# Side-chain replacements in a nanobody against a DUF6593 protein

The starting design was a 114-residue nanobody modelled against a DUF6593 domain-containing protein from Mycenaceae, where it lay across several strands and their adjoining loops.

Target sequence: MHMHPLTTFTFDSAKILNSTVRSAHEHSVQYRVTTQKRGSSRQTTSLEGTSGTPLATIDWKSKTFEISGSRRDMADLRIRRGTFSSSYYWSWFDCEEYKVKYSAELDHTWTVYSYSGTVLATFTSNIQRVFKDNSLPMLCISQSIRDEDERQFIILVLIYSEAKRLDSLKQRPLSAIGDLFGNAGDALGGQ

Starting nanobody: QVQLVESGGGLVQAGGSLRLSCAASGSVSSRSVMGWYRQAPGKQRELVAAILSKIILFYADSVKGRFTLSRDNAKNTVYLQMNSLKPEDTAVYYCNVIGRNEYWGQGTQVTVSS

Residues are numbered sequentially along each chain, without an antibody scheme. In CDR1, Ser30 and Arg31 met target Asp107, and Arg31 reached on to target Thr124, Ser125, Ile127 and Ser135. CDR2 spread mostly hydrophobic side chains from target Leu106 to Pro5 and Leu6, where framework Leu47 joined it. In CDR3, Ile98 rested against target Ala24 and His25, while Arg100 hydrogen-bonded to the backbone of target Phe11. All structures and binding effects described here were computed, not measured.

## K54R

Replacing Lys54 in CDR2 with arginine sharply decreased predicted affinity. The lysine had only grazed target Leu106, and the mutant could not be placed reliably on the target. So slight a contact did not explain the cost of a replacement that preserved the charge.

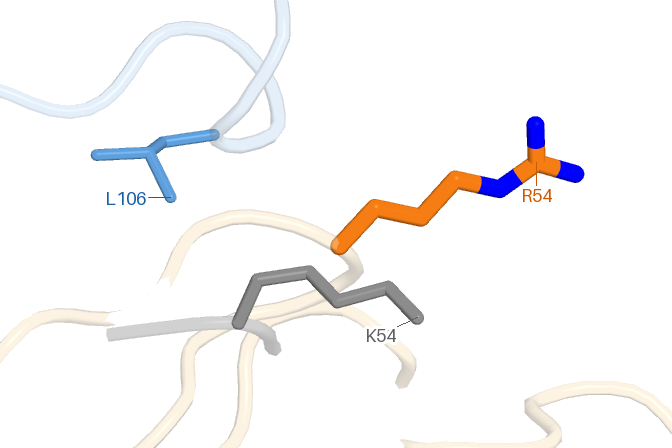
K54R beside target Leu106, with the old side chain in gray, the new one in orange and the target in blue. These views use one predicted model apiece and draw its polar contacts as dashes; the description keeps to bonds found in a majority of the models.

## S53H and F58Q

Together, the CDR2 replacements S53H and F58Q left predicted affinity about level with the start. His53 gave up serine's hydrogen bond to target Asp107 but lay against both Leu106 and Asp107. Phe58 had covered target Pro5 and Leu6, whereas the polar Gln58 merely brushed Pro5 and Ser142. A gain may have offset a loss, and neither replacement was kept.

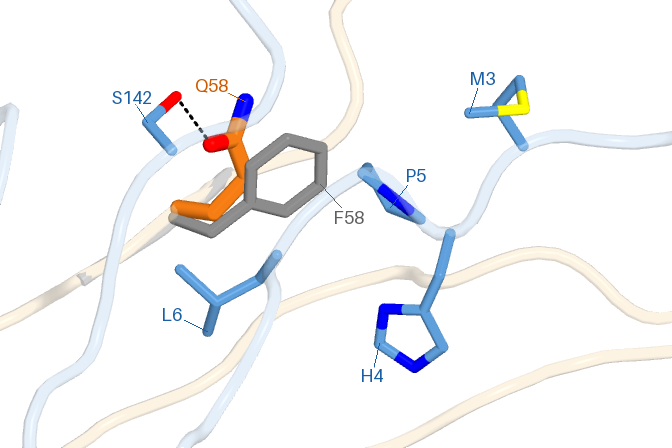
F58Q with target Met3, His4, Pro5, Leu6 and Ser142.

## R31H

Predicted affinity was essentially unchanged by R31H in CDR1. Histidine retained arginine's contacts with target Asp107, Thr124 and Ile127 and its hydrogen bond to the Ser125 backbone. The bonds to target Thr124 and Ser135 disappeared, as did binder Phe58's contact with target Leu6, apparently at little cost.

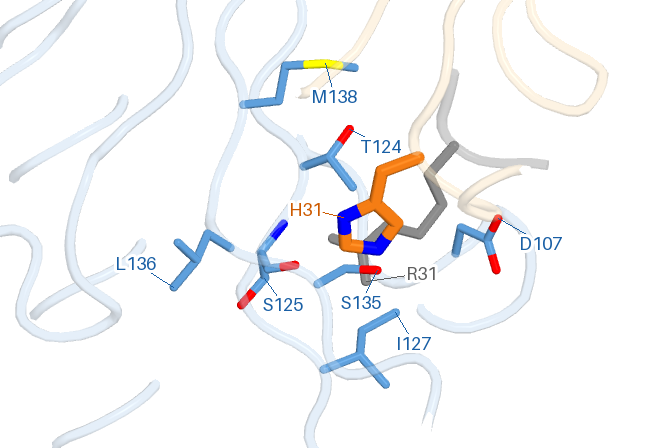
R31H among target Asp107, Thr124, Ser125, Ile127 and Ser135.

## L57Y

The L57Y mutant showed decreased predicted affinity. Leu57 in CDR2 had nestled against target Leu6 and Cys140, but tyrosine only skimmed Val119. Binder Ile55 also lost target Thr109, and binder Phe58 lost Pro5, suggesting that the larger, more polar ring fitted this hydrophobic patch poorly and unsettled its neighbours.

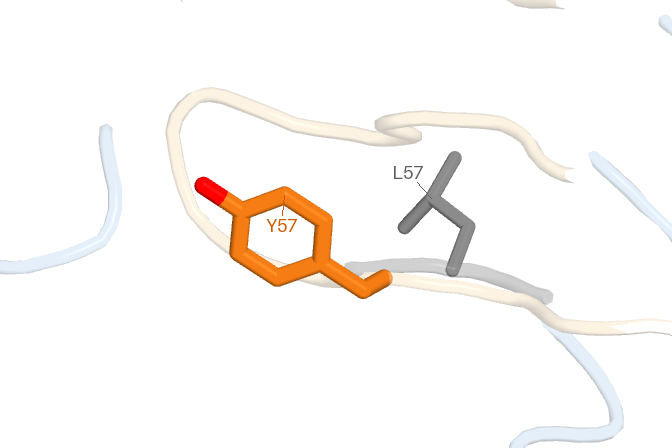
L57Y, with the old binder laid onto the new pose and no target residue near enough to draw.

## A50W

Tryptophan in place of Ala50 in CDR2 caused a large decrease in predicted affinity. Alanine had scarcely reached target Leu6, while the indole pressed against His4 and Leu6. Binder Arg45, Ile98 and Glu102 gained contacts with target His2, Thr8 and His4, respectively, but binder Ile55, Leu57 and Ile98 lost theirs with Val119, Leu6 and Ala24. The added bulk probably shifted the nanobody into a less favorable seat.

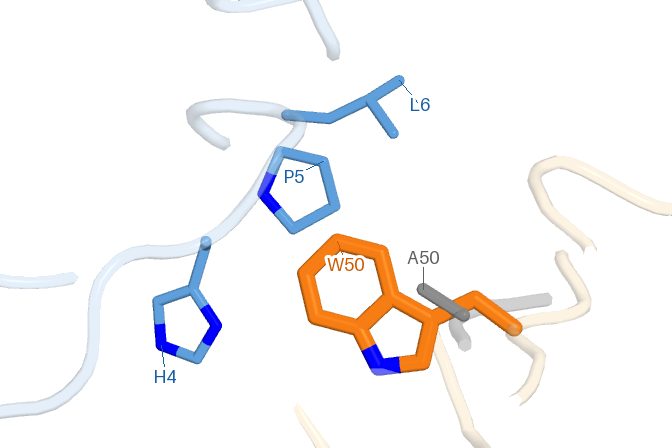
A50W with target His4, Pro5 and Leu6.

## S53F

With S53F, predicted affinity increased, and this mutant displaced the starting design as the current lead. Ser53 had touched and hydrogen-bonded to target Asp107. Phenylalanine surrendered the bond, kept the contact and extended onto target Leu106. Covering that nonpolar loop residue was plausibly worth more than a hydrogen bond for which water could compete.

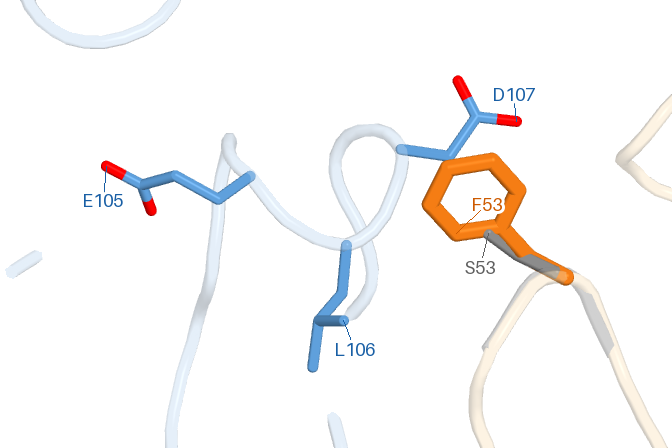
S53F with target Glu105, Leu106 and Asp107.

## R100T

R100T in CDR3 made no appreciable difference to predicted affinity and was not retained. In the current lead, Arg100 lay against target Thr10 and Leu136 and bonded to the Phe11 backbone. The shorter threonine made only glancing contact with target His27, while binder Leu52 gained target Met138. Arginine's contacts therefore seemed dispensable or readily offset.

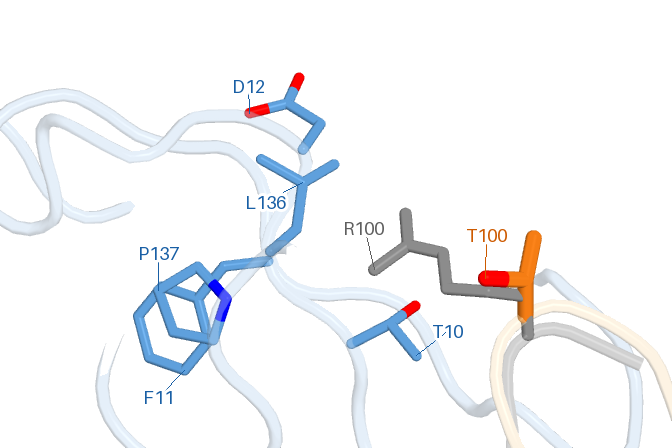
R100T with target Thr10, Phe11 and Leu136.

## S32D and I98L

Combining S32D in CDR1 with I98L in CDR3 increased predicted affinity, and both joined S53F in the current lead. Ser32 had lacked a stable partner, and Asp32 only just reached target Met138. Leu98 preserved isoleucine's contacts with target Ala24 and His25 and added Thr8, perhaps because leucine branches farther from the backbone. Binder Leu52 moved from target Thr122 to Thr124, and binder Arg31 lost a hydrogen bond to the target Asp107 backbone. Neither replacement was tested alone, so the gain belonged to the pair.

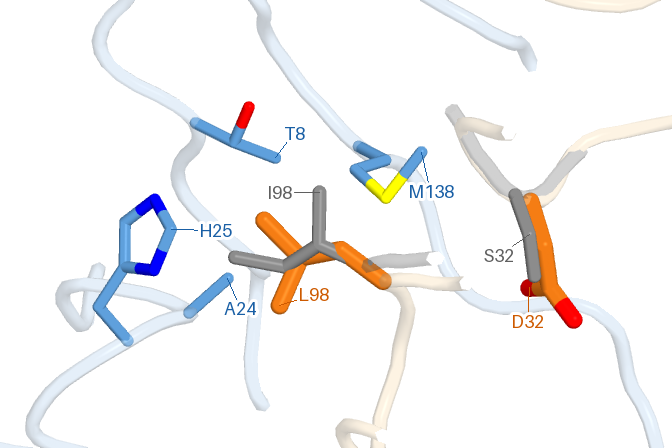
I98L and S32D with target Thr8, Ala24, His25 and Met138.

## R100Y

Predicted affinity decreased when tyrosine replaced Arg100. In the current lead, arginine only brushed target His27, Asp133 and Leu136, whereas tyrosine settled against Thr10 and Leu136 and hydrogen-bonded to the Phe11 backbone. These closer contacts did not account for the decrease.

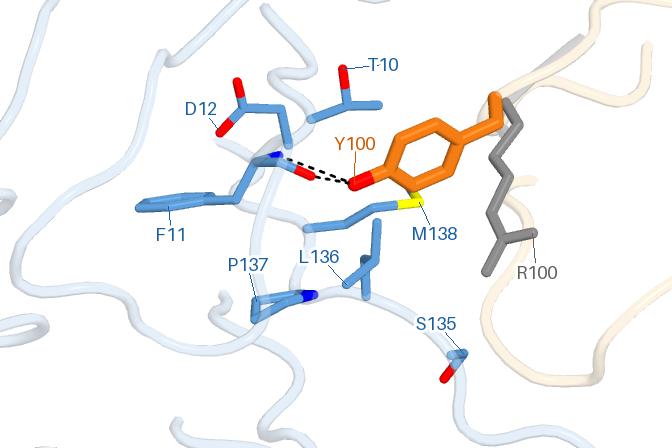
R100Y with target Thr10, Phe11 and Leu136.

## L57Y with S32D, S53F and I98L in place

Introduced into the current lead, L57Y decreased predicted affinity steeply. Leucine again had target Leu6 and Cys140 as partners, and the mutant yielded no dependable binding arrangement. Taken with the earlier result, this suggested that the site suited a compact aliphatic side chain better than a phenol.

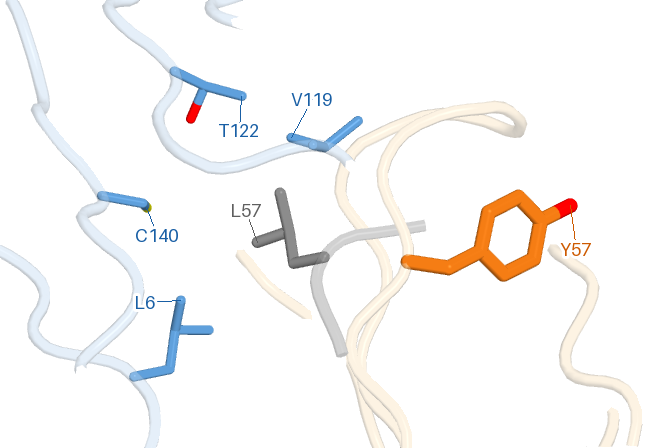
L57Y laid onto the earlier design's pose, with target Leu6, Val119, Thr122 and Cys140.

## F53R

A large decrease in predicted affinity followed F53R. Phe53 had rested on target Leu106 and Asp107, but with arginine no trustworthy complex emerged. Despite the nearby acid, a flexible cation appeared to be a poor substitute for the ring.

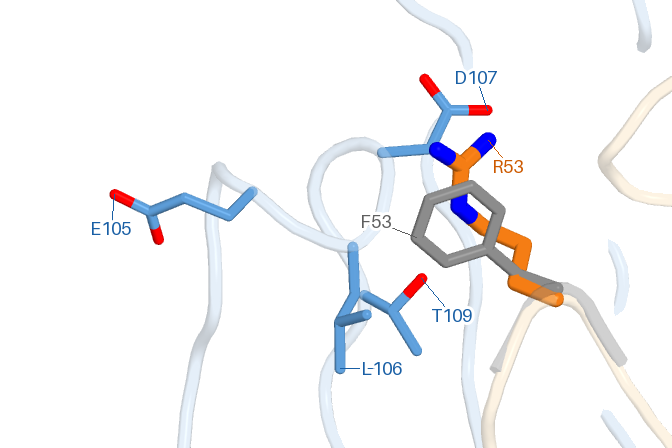
F53R with target Glu105, Leu106, Asp107 and Thr109.

## F53H

The F53H mutant roughly matched the current lead in predicted affinity, and Phe53 stayed. Histidine held on to target Leu106 but lost Asp107, whose backbone regained its hydrogen bond from binder Arg31. A flat ring against target Leu106 may thus have been the useful feature, though histidine had brought no net gain when paired with F58Q.

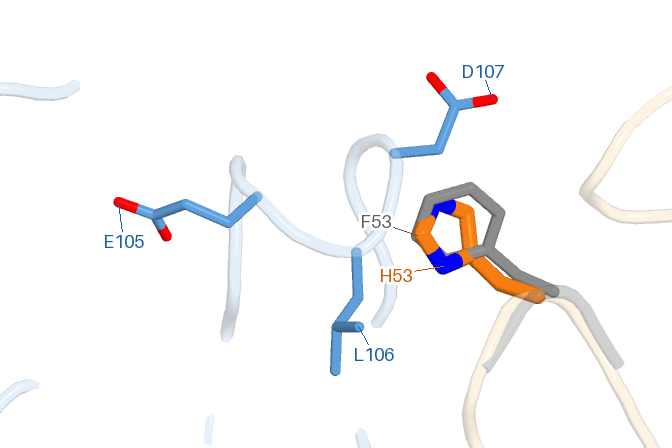
F53H with target Glu105, Leu106 and Asp107.

## L98S

Shortening Leu98 to serine greatly decreased predicted affinity. Leucine had bridged target Thr8, Ala24 and His25, while serine hardly reached Thr8 and Ala24. Binder Arg31 recovered its bond to the target Asp107 backbone, and binder Leu52 its contact with Thr122, but these did not compensate. The site probably needed nonpolar bulk between strand and loop.

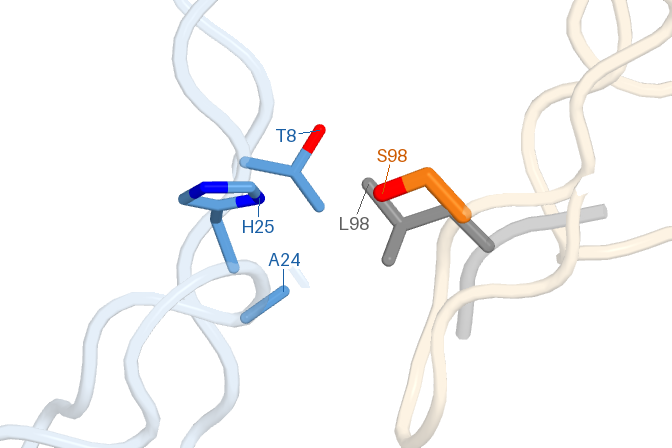
L98S with target Thr8, Ala24 and His25.

## R31N and F53K

Predicted affinity decreased sharply for the double mutant R31N and F53K. Arg31 had contacted target Thr124 and Ile127, formed a salt bridge with Asp107 and bonded to Ser125 and Ser135. Asn31 offered only a hydrogen bond to target Asn126. Lys53 kept phenylalanine's partners, target Leu106 and Asp107, adding bonds to their backbones and to Thr109, plus a salt bridge with Asp107. Meanwhile, binder Ser30 lost its bond to target Asp107, and binder Leu52 lost Thr124. The new polar contacts may not have repaid these losses and the cost of shedding water, although the two replacements' effects could not be separated.

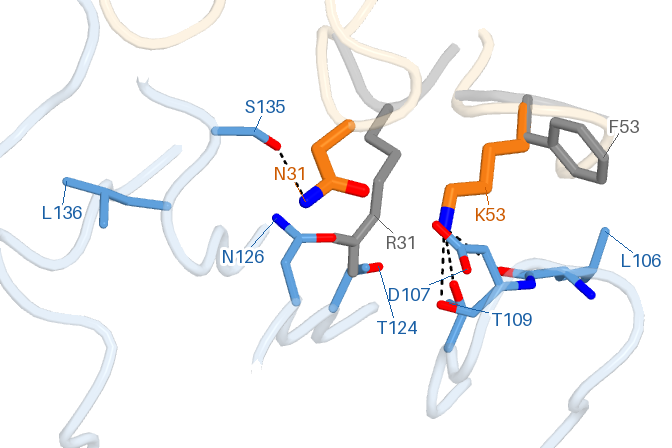
R31N and F53K with target Leu106, Asp107, Thr109, Thr124, Asn126 and Ser135.

## V33I

V33I in CDR1 increased predicted affinity and was carried into the current lead. Valine had made only marginal contact with target Thr8, Met138 and Cys140. Isoleucine, one carbon larger, fitted snugly against them, although binder Leu57 lost its contact with Cys140. The modest extension likely filled a gap over this largely nonpolar strand surface.

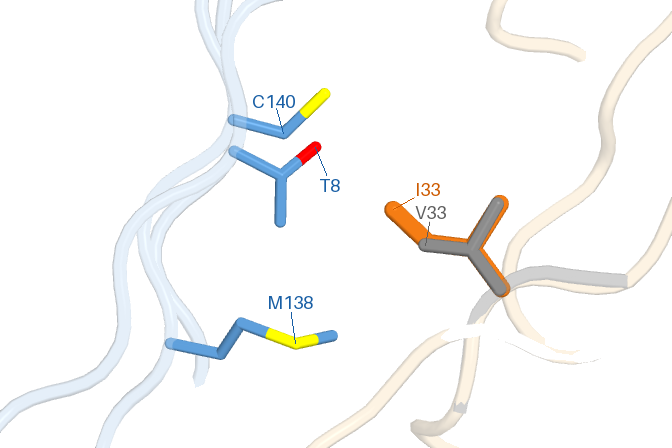
V33I with target Thr8, Met138 and Cys140.

## R100W

Exchanging Arg100 for tryptophan brought a large decrease in predicted affinity. The indole kept contact with target Leu136 and added Thr10 but lost the bond to the Phe11 backbone, while binder Arg31 gained a salt bridge with target Asp107. Threonine had shed the Phe11 bond harmlessly, and tyrosine had fared worse despite making it, so aromatic bulk seemed the likelier cause.

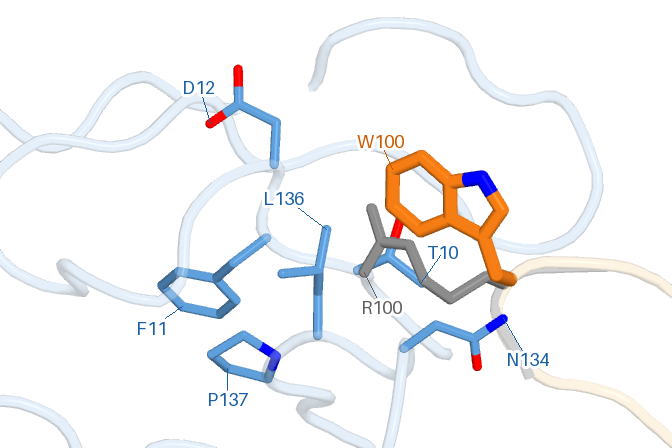
R100W with target Thr10, Phe11 and Leu136.

## R31T

The R31T mutant had decreased predicted affinity and was set aside. Threonine maintained contact with target Asp107 and Thr124 but lost Ile127 and arginine's hydrogen bonds to the Asp107 and Ser125 backbones. Binder Ser29 gained a bond to target Ser135, and binder Leu52 lost Thr124. Since the tolerated histidine had preserved contact with target Ser125 and Ile127, reaching that loop probably mattered.

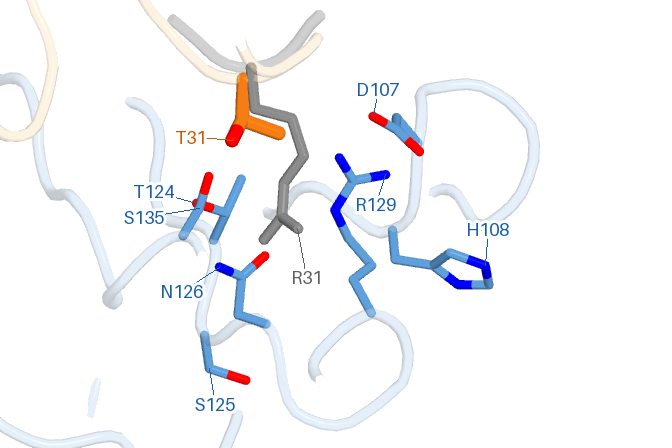
R31T with target Asp107, Thr124, Ser125 and Ser135.

## The design carrying S32D, V33I, S53F and I98L

The best design overall combined S32D, V33I, S53F and I98L. Its predicted affinity was far above that of the start, and its interface was modelled with confidence.

Final nanobody: QVQLVESGGGLVQAGGSLRLSCAASGSVSSRDIMGWYRQAPGKQRELVAAILFKIILFYADSVKGRFTLSRDNAKNTVYLQMNSLKPEDTAVYYCNVLGRNEYWGQGTQVTVSS

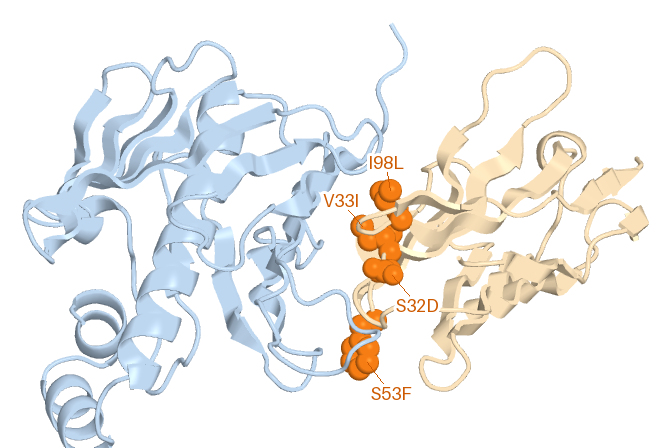
The whole final complex, with the target in pale blue, the binder in pale orange and side chains that differ from the start as orange spheres.

The predictions favored closely fitted nonpolar side chains: isoleucine at binder position 33 over target Thr8, Met138 and Cys140, leucine at 98 against Thr8, Ala24 and His25, leucine at 57 beside Leu6, and a phenylalanine or histidine ring at 53 against Leu106. At binder position 31 they favored arginine or histidine, each able to reach target Ile127 and the Ser125 backbone. Binder Leu47, Leu52, Ile55 and Phe58 completed the nonpolar surface, while Ser30, Tyr37 and Glu102 hydrogen-bonded to target Asp107, His4 and His25, respectively, though none of these was varied alone.

The predictions disfavored large aromatics in the binder at 50, 57 and 100, serine at 98, threonine at 31, arginine at 53 or 54, and the pairing of Asn31 with Lys53. Modest gains in fit generally served predicted affinity better than added bulk or charge, even when the latter created new contacts.